# Tuning a minibinder against a HicA family toxin

The target was a type II toxin-antitoxin system HicA family toxin from the Patescibacteria group.

Target sequence: MGEYADVKRKKILRMLEWLKTQSGFSVDNGGDHQWVIRHIAWKRPFPISFKHEVMNKFILKELVGKIVATGVCTKEQFDEHLK

Starting minibinder sequence: DLEEEIAERILDAIDGDSDPDDIEDEALYALIALQDDEEGFNSFKSIIKRVKKEAKNPSGLLDFADALSDLFYMAEIDDEELLRLVRELKKKAQ

In silico complex, binder last:
């Protein structure tokens, strides 16, 4: 069952487009299949890099935790953007 | 123990004939799990030292070091010891 076990790249890209519109966030292209996510409350940028069709669930879980901690959304609201 | 778990995942990926993209995933996971505080940075330094000592596959070690270089640039890592340790990984892998 594992949480986020089958989240494909296109779902991540859609979520990143949403995240760009959220207060305090920016998302920059870091290269081929690489993105740099920033938030004003974070000490350092959060890089993501994946070249697989399915996102590594442990990386995604860490990202979700960082995003929810900003207060921009709840985990439930975040998960709606991965559908 | 998170430090031990991360080190073992990295070594398994390096030495297990893994796709370079899987090695990059392990490098990214280590960074994002450990980058937010000083305790995490100390663990990351220890992990890199262990990987340098114990990794058996030079090609996989080079893939890991290259991934860290790219990731450190994107994450704006400025810790001089971490940067030095990555250079040491590359030197050993060559």
């Amino acid at each position: 069952m594992g949480e986020y076990a089958d989240v494909k790249r296109k779902k991540i890209l859609r979520m990143l487009e949403w995240l760009k519109t959220q207060s305090g966030f920016s998302v920059d292209n870091g290269g081929d299949h690489q993105w740099v996510i920033r938030h004003i409350a974070w000490k350092r940028p959060f890089p993501i890099s994946f070249k697989h069709e399915v996102m590594n669930k442990f990386i995604l879980k860490e990202l979700v935790g960082k995003i929810v901690a900003t207060g921009v959304c709840t985990k439930e609201q975040f998960d709606e953007h991965l559908k | 123990d998170l430090e031990e778990e991360i080190a073992e995942r990295i070594l398994d990926a390096i030495d297990g004939d893994s796709d370079p993209d899987d090695i990059e995933d392990e490098a990214l996971y280590a960074l994002i799990a450990l980058q937010d505080d000083e305790e995490g940075f100390n663990s990351f330094k220890s992990i890199i030292k262990r990987v340098k000592k114990e990794a058996k596959n030079p090609s996989g070690l080079l893939d890991f070091a290259d991934a860290l270089s790219d990731l450190f640039y994107m994450a704006e890592i400025d810790d001089e010891e971490l940067l030095r340790l990555v250079r040491e990984l590359k030197k050993k892998a060559q």

All structures and outcomes here were computed rather than measured, with each effect judged by comparing predicted interfaces.

## Contacts along helices 2 and 4

The D21→I mutation, in the binder's helix 2, seemed to do nothing for predicted binding. Aspartate had rested against the target's K51 and H52, and isoleucine did the same, suggesting that a negative charge was not essential here. The starting sequence remained the best design so far.

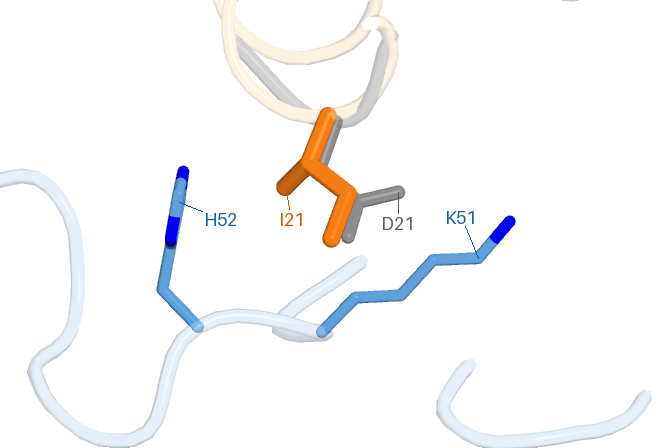
D21→I beside target K51 and H52, with the old side chain in gray, the new one in orange and target residues in blue. Throughout, dashed lines are the polar contacts of just the one model drawn; the discussion ignores those that don't recur across predictions.

With M74→Q in binder helix 4, the modelled complex appeared about as stable as before. Methionine had lain against the target's G30, Q34, V36 and P47. Glutamine stayed against V36 and P47 while hydrogen bonding to Q34 and the backbone of G30. Those bonds may only have repaid the cost of taking an amide out of water, and M74 was kept.

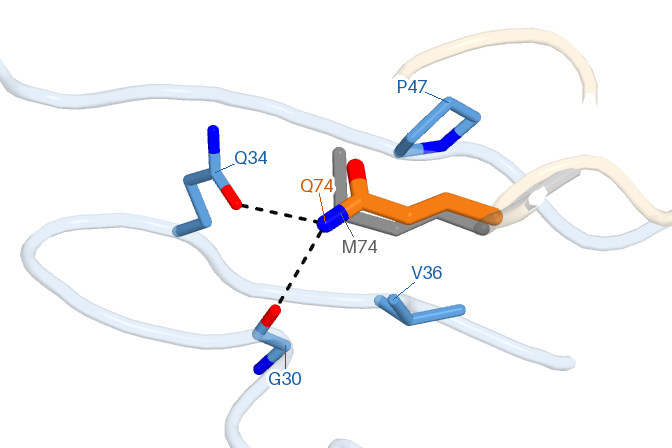
M74→Q among target G30, Q34, V36 and P47.

Together, L28→A and A33→E in helix 2 made predicted binding far worse. Leucine had reached the target's P47, I48, S49 and I59, whereas alanine only grazed I59. The new glutamate also put a negative charge near the target's E62. Lost packing and repulsion could both have contributed, and gains elsewhere, including a hydrogen bond from binder D25 to target N56, did not compensate. Both mutations were dropped.

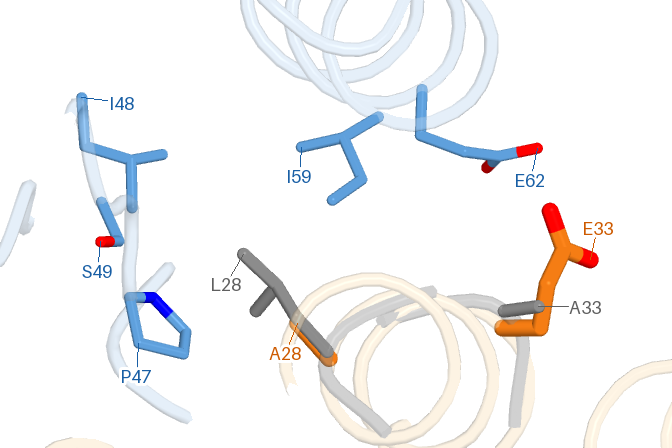
L28→A and A33→E with target P47, I48, S49, I59 and E62.

Computationally, the binder carrying F41→Y in helix 3 and D70→W in helix 4 bound less favorably than the starting design. Tyrosine turned a packing contact with the target's R44 into a hydrogen bond. Where aspartate had just brushed target Q34, tryptophan hydrogen bonded to it and lay against both Q34 and S49. Binder M74 lost its own contact with Q34, so crowding is one possible reason this pair was no improvement.

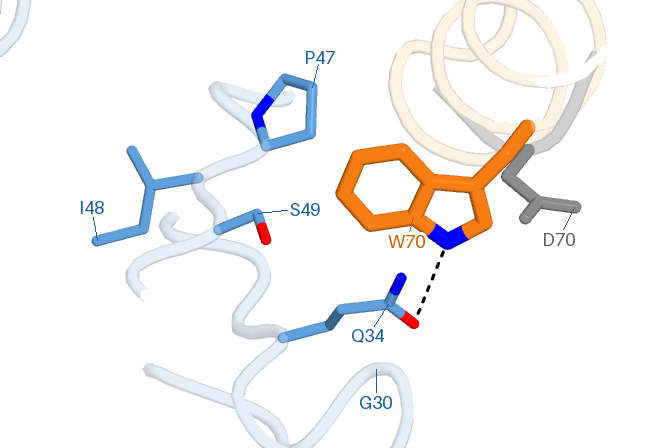
D70→W near target G30, Q34, P47, I48 and S49.

## The acidic side chains of helix 2 and the loop after helix 4

Combining E24→S in helix 2 with E76→K in the loop after helix 4 seemed to hurt predicted binding. E24 had made a hydrogen bond to the target's S49 and a salt bridge with its K51, and serine held neither. E76 had paired with target R38 and touched P45, whereas lysine set one positive charge beside another. Either change could have been costly, and neither was kept.

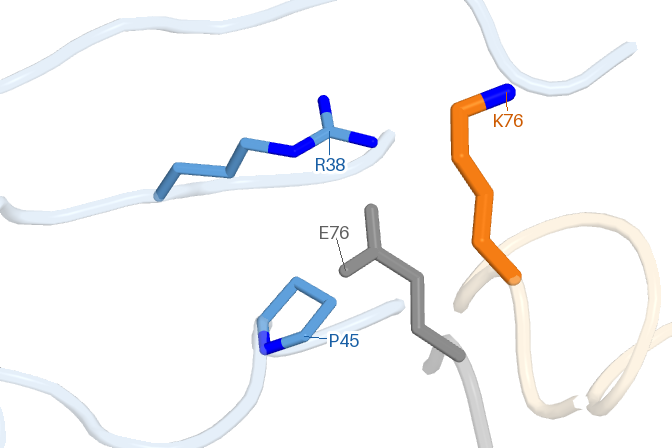
E76→K next to target R38 and P45.

Carrying D21→Q, the predicted complex appeared about as stable as the starting one. Glutamine leaned on the target's K51 and H52, as aspartate and isoleucine had. Nearby, binder D22 lost its hydrogen bond to H52 and binder E24 its salt bridge with K51, which hinted that these links contributed little. D21 stayed.

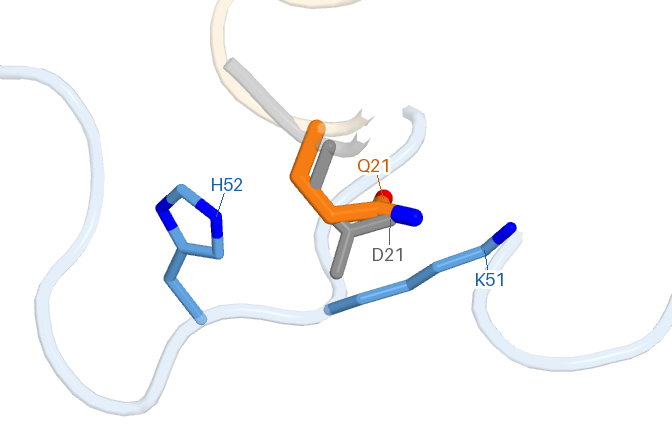
D21→Q alongside target K51 and H52.

E24→T made no real difference to predicted binding and was not adopted. Threonine only skimmed the target's S49, giving up both the hydrogen bond there and the salt bridge with target K51. This cast suspicion on E76→K in the earlier pair, although threonine is an imperfect stand-in for serine.

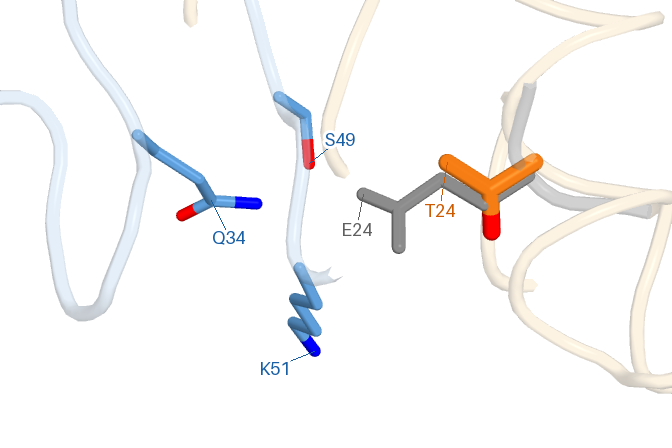
E24→T with target Q34, S49 and K51.

The binder with E76→W and I77→E, both in the loop, was computed to bind less well than the best design so far. Tryptophan settled against the target's R44, abandoning the R38 salt bridge and the P45 contact. Binder I77 had only grazed R44, and glutamate there found no lasting partner. The missing salt bridge was a plausible cause, though the two mutations were not separated, and both were discarded.

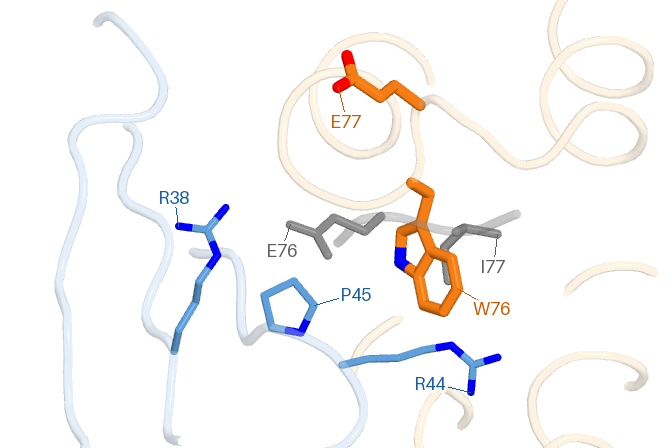
E76→W and I77→E near target R38, R44 and P45.

## Helix 2 against the target's strand and helix

The D25→R mutation seemed to weaken predicted binding. Aspartate had sat against I59 on the target's helix, while arginine lay against N56 in a target loop. Perhaps the I59 contact mattered in this setting, or a long, positive side chain was unwelcome on such a lysine-rich target. D25 was retained.

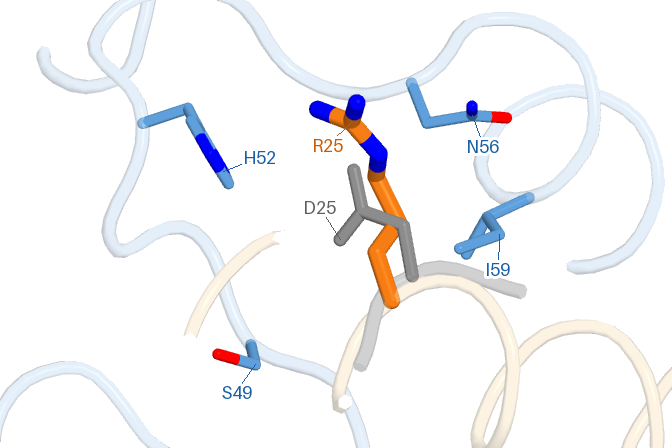
D25→R among target S49, H52, N56 and I59.

With Y29→I in helix 2 and L71→R in helix 4, the modelled complex appeared far less stable. The tyrosine ring had covered the target's F58 and E62, and the smaller isoleucine met I59 instead. Arginine preserved leucine's contact with target P47 and added a hydrogen bond to Q34, but brought a charge to a nonpolar contact. Either the lost ring or that charge might explain the drop, and the pair was set aside.

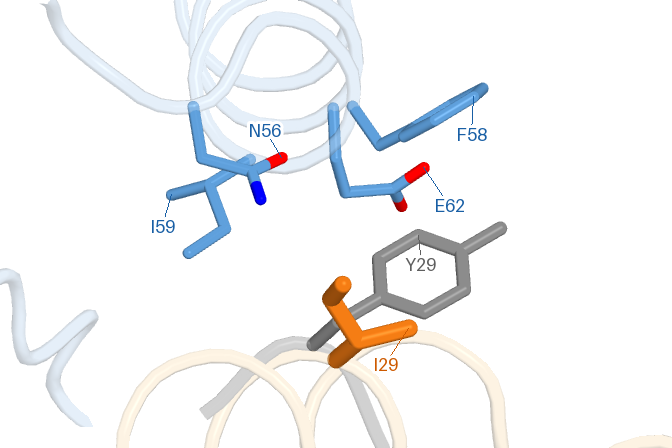
Y29→I beside target N56, F58, I59 and E62.

I32→F, further along helix 2, made the design a worse binder in the prediction. Isoleucine had fitted against the target's F46, I59 and E62. Phenylalanine exchanged I59 for P47, and binder D36 gained a backbone hydrogen bond to target K43. The rigid ring was probably too bulky to sit well here, and I32 stayed.

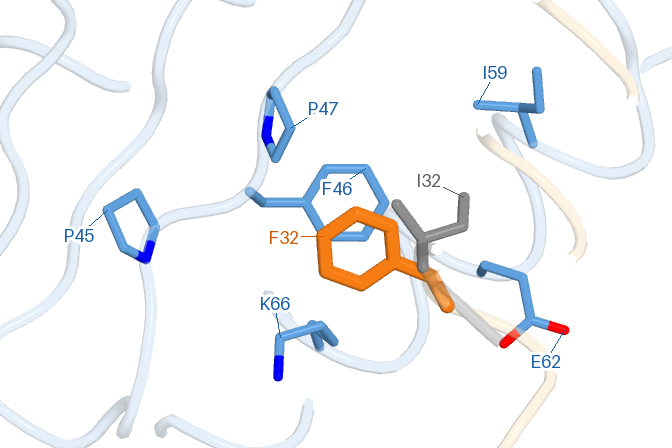
I32→F with target P45, F46, P47, I59, E62 and K66.

Computationally, the binder carrying E24→D bound comparably to the starting design, which was still the best so far. The shorter acid kept the salt bridge with the target's K51 but lost the hydrogen bond to S49. Like threonine, it suggested a tolerant position.

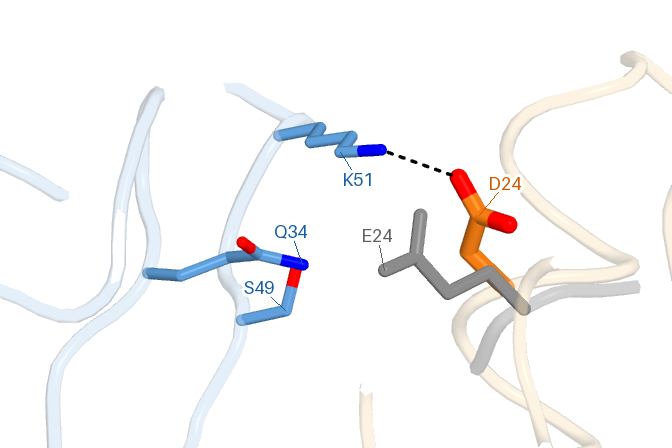
E24→D near target Q34, S49 and K51.

The L28→N mutation in helix 2 seemed to help predicted binding. Leucine had simply lain across the target's P47, I48, S49 and I59. Asparagine still touched I59, but also hydrogen bonded to the backbone of P47 and S49. An amide can both donate and accept hydrogen bonds, which probably suited the free backbone groups of this strand. Elsewhere, binder Q35 gained a contact with target R44, and binder D25 left I59. This became the best design so far, and N28 was carried forward.

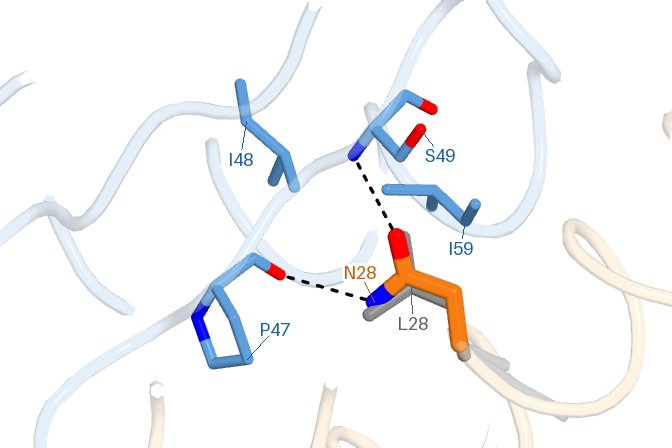
L28→N against target P47, I48, S49 and I59.

## Around the central helix

Carrying R9→L in helix 1 and F41→D in helix 3, the predicted complex appeared far less stable than the N28 design. Binder R9 had rested on the target's F58, and binder F41 on its R44. The variant could not be placed reliably on the target, so there were no new contacts to explain the loss. Neither mutation was kept.

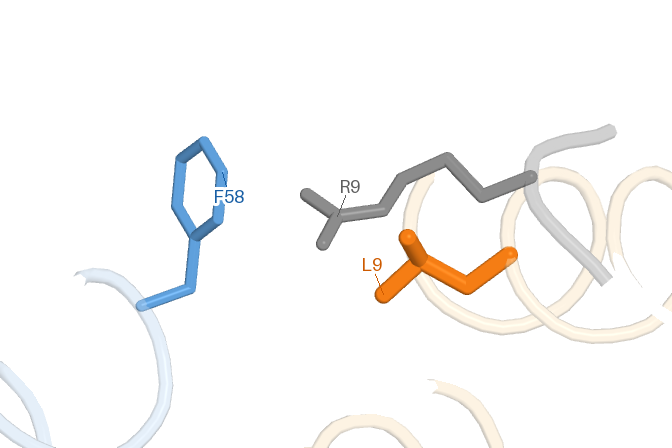
R9→L near target F58, with the variant laid onto the earlier design's pose.

A75→K in helix 4 made predicted binding much weaker and was dropped. Lysine still touched the target's P47, as alanine had, but the interface shifted around it. Binder N28 and E24 lost their hydrogen bonds to target S49, and binder R9 left F58. New contacts, including a salt bridge from binder D21 to target K51, did not offset this. There was probably too little room for a long, charged side chain.

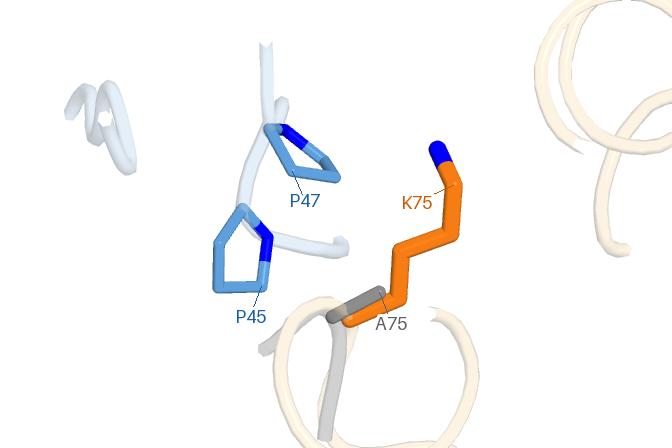
A75→K beside target P45 and P47.

The binder with I32→L was computed to bind about as well as the best design so far, so I32 remained. Leucine held on to the target's F46 and E62 but not I59. Meanwhile, binder D25, L31 and I77 picked up contacts with target I59, P47 and R44, respectively. An aliphatic side chain of the same size apparently fitted better than phenylalanine had.

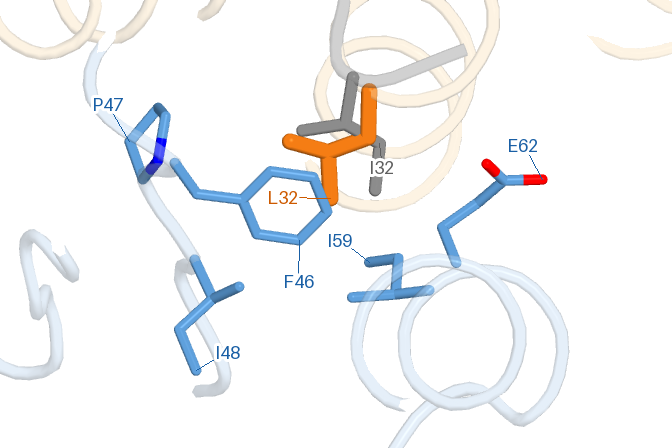
I32→L among target F46, P47, I48, I59 and E62.

The D70→E mutation in helix 4 seemed to leave predicted binding unchanged and was not kept. The longer glutamate hydrogen bonded to the target's Q34, which aspartate had scarcely reached. Competition from water and the cost of fixing a flexible side chain may have cancelled the benefit.

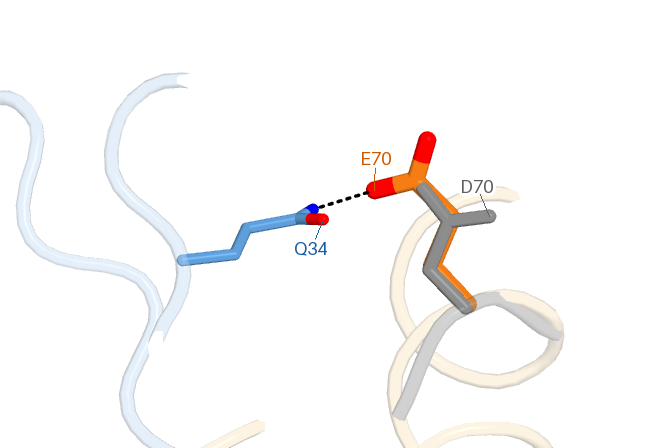
D70→E next to target Q34.

With F41→M in helix 3 and D70→P in helix 4, the modelled complex appeared more stable, and both mutations joined N28 in the best design so far. The contacts did not explain the gain. Methionine touched the target's R44 more lightly than phenylalanine had, and proline, like aspartate, only brushed target Q34. Proline restricts the backbone and might have adjusted helix 4, but neither mutation was tested alone.

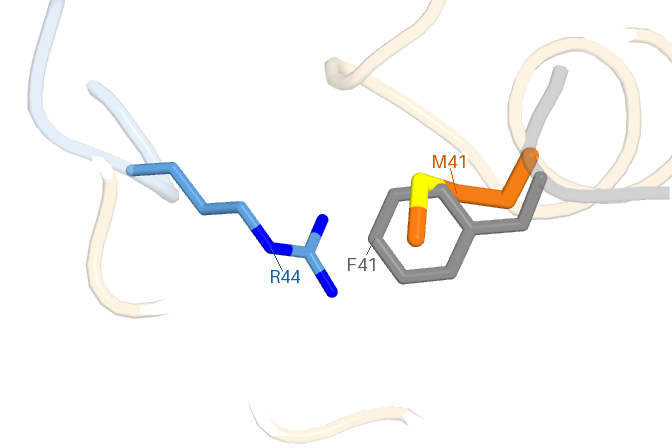
F41→M beside target R44.

On that background, R9→L in helix 1 made the design bind no differently in the prediction, and R9 stayed. Leucine gave up arginine's contact with the target's F58 and formed no stable replacement. That contact therefore looked dispensable, pointing to F41→D as the likelier cause of the earlier large loss, although the backgrounds differed.

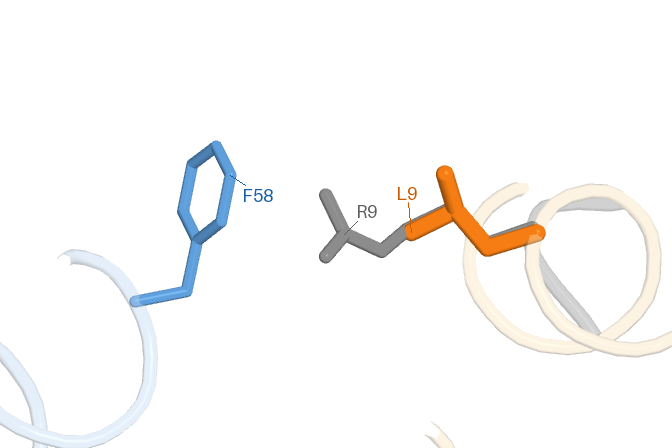
R9→L with target F58.

## What this target wants from a binder

The best design overall carried L28→N, F41→M and D70→P. It was predicted to bind far better than the starting design, and its interface was modelled with confidence.

Final sequence: DLEEEIAERILDAIDGDSDPDDIEDEANYALIALQDDEEGMNSFKSIIKRVKKEAKNPSGLLDFADALSPLFYMAEIDDEELLRLVRELKKKAQ

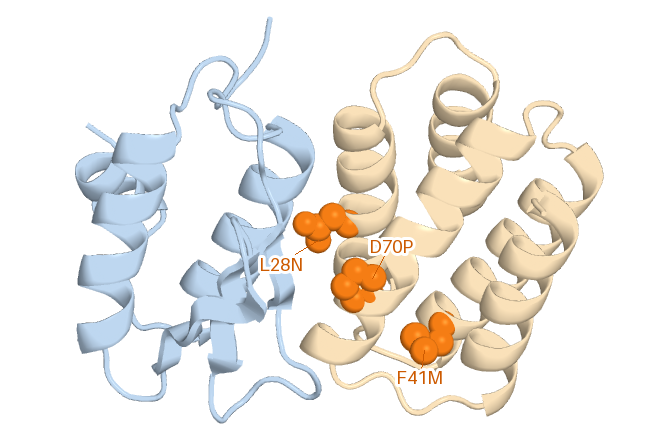
The whole final complex, with the target in pale blue, the binder in pale orange and the side chains that differ from the start as orange spheres.

The predictions favored a binder built around the target's strand from F46 to S49 and the helix bearing F58, I59 and E62. At binder position 28, they preferred asparagine, whose amide could pair with the strand's backbone. Position 32 suited a medium aliphatic side chain, either isoleucine or leucine, and position 75 did much better with a small alanine against target P47 than with lysine. Aspartate was preferred to arginine at 25.

Evidence from paired mutations was less direct. It supported keeping the binder's aromatic Y29 against target F58 and E62, its nonpolar L71 against P47, and its acidic E76 opposite R38. Methionine at 41 and proline at 70 were favored as a pair. Binder Q35, which hydrogen bonded to target R44 and P45, and binder D36, which paired with target K66, were never varied.

Binder positions 9, 21, 24 and 74 accepted the single mutations tried, and extra hydrogen bonds to target Q34 brought no evident gain. The predictions argued against an aromatic ring at 32 and long, positive side chains at 25 or 75. More tentatively, they disfavored shrinking position 28 to alanine, putting aspartate at 41, and placing like charges beside the target's R38 or E62.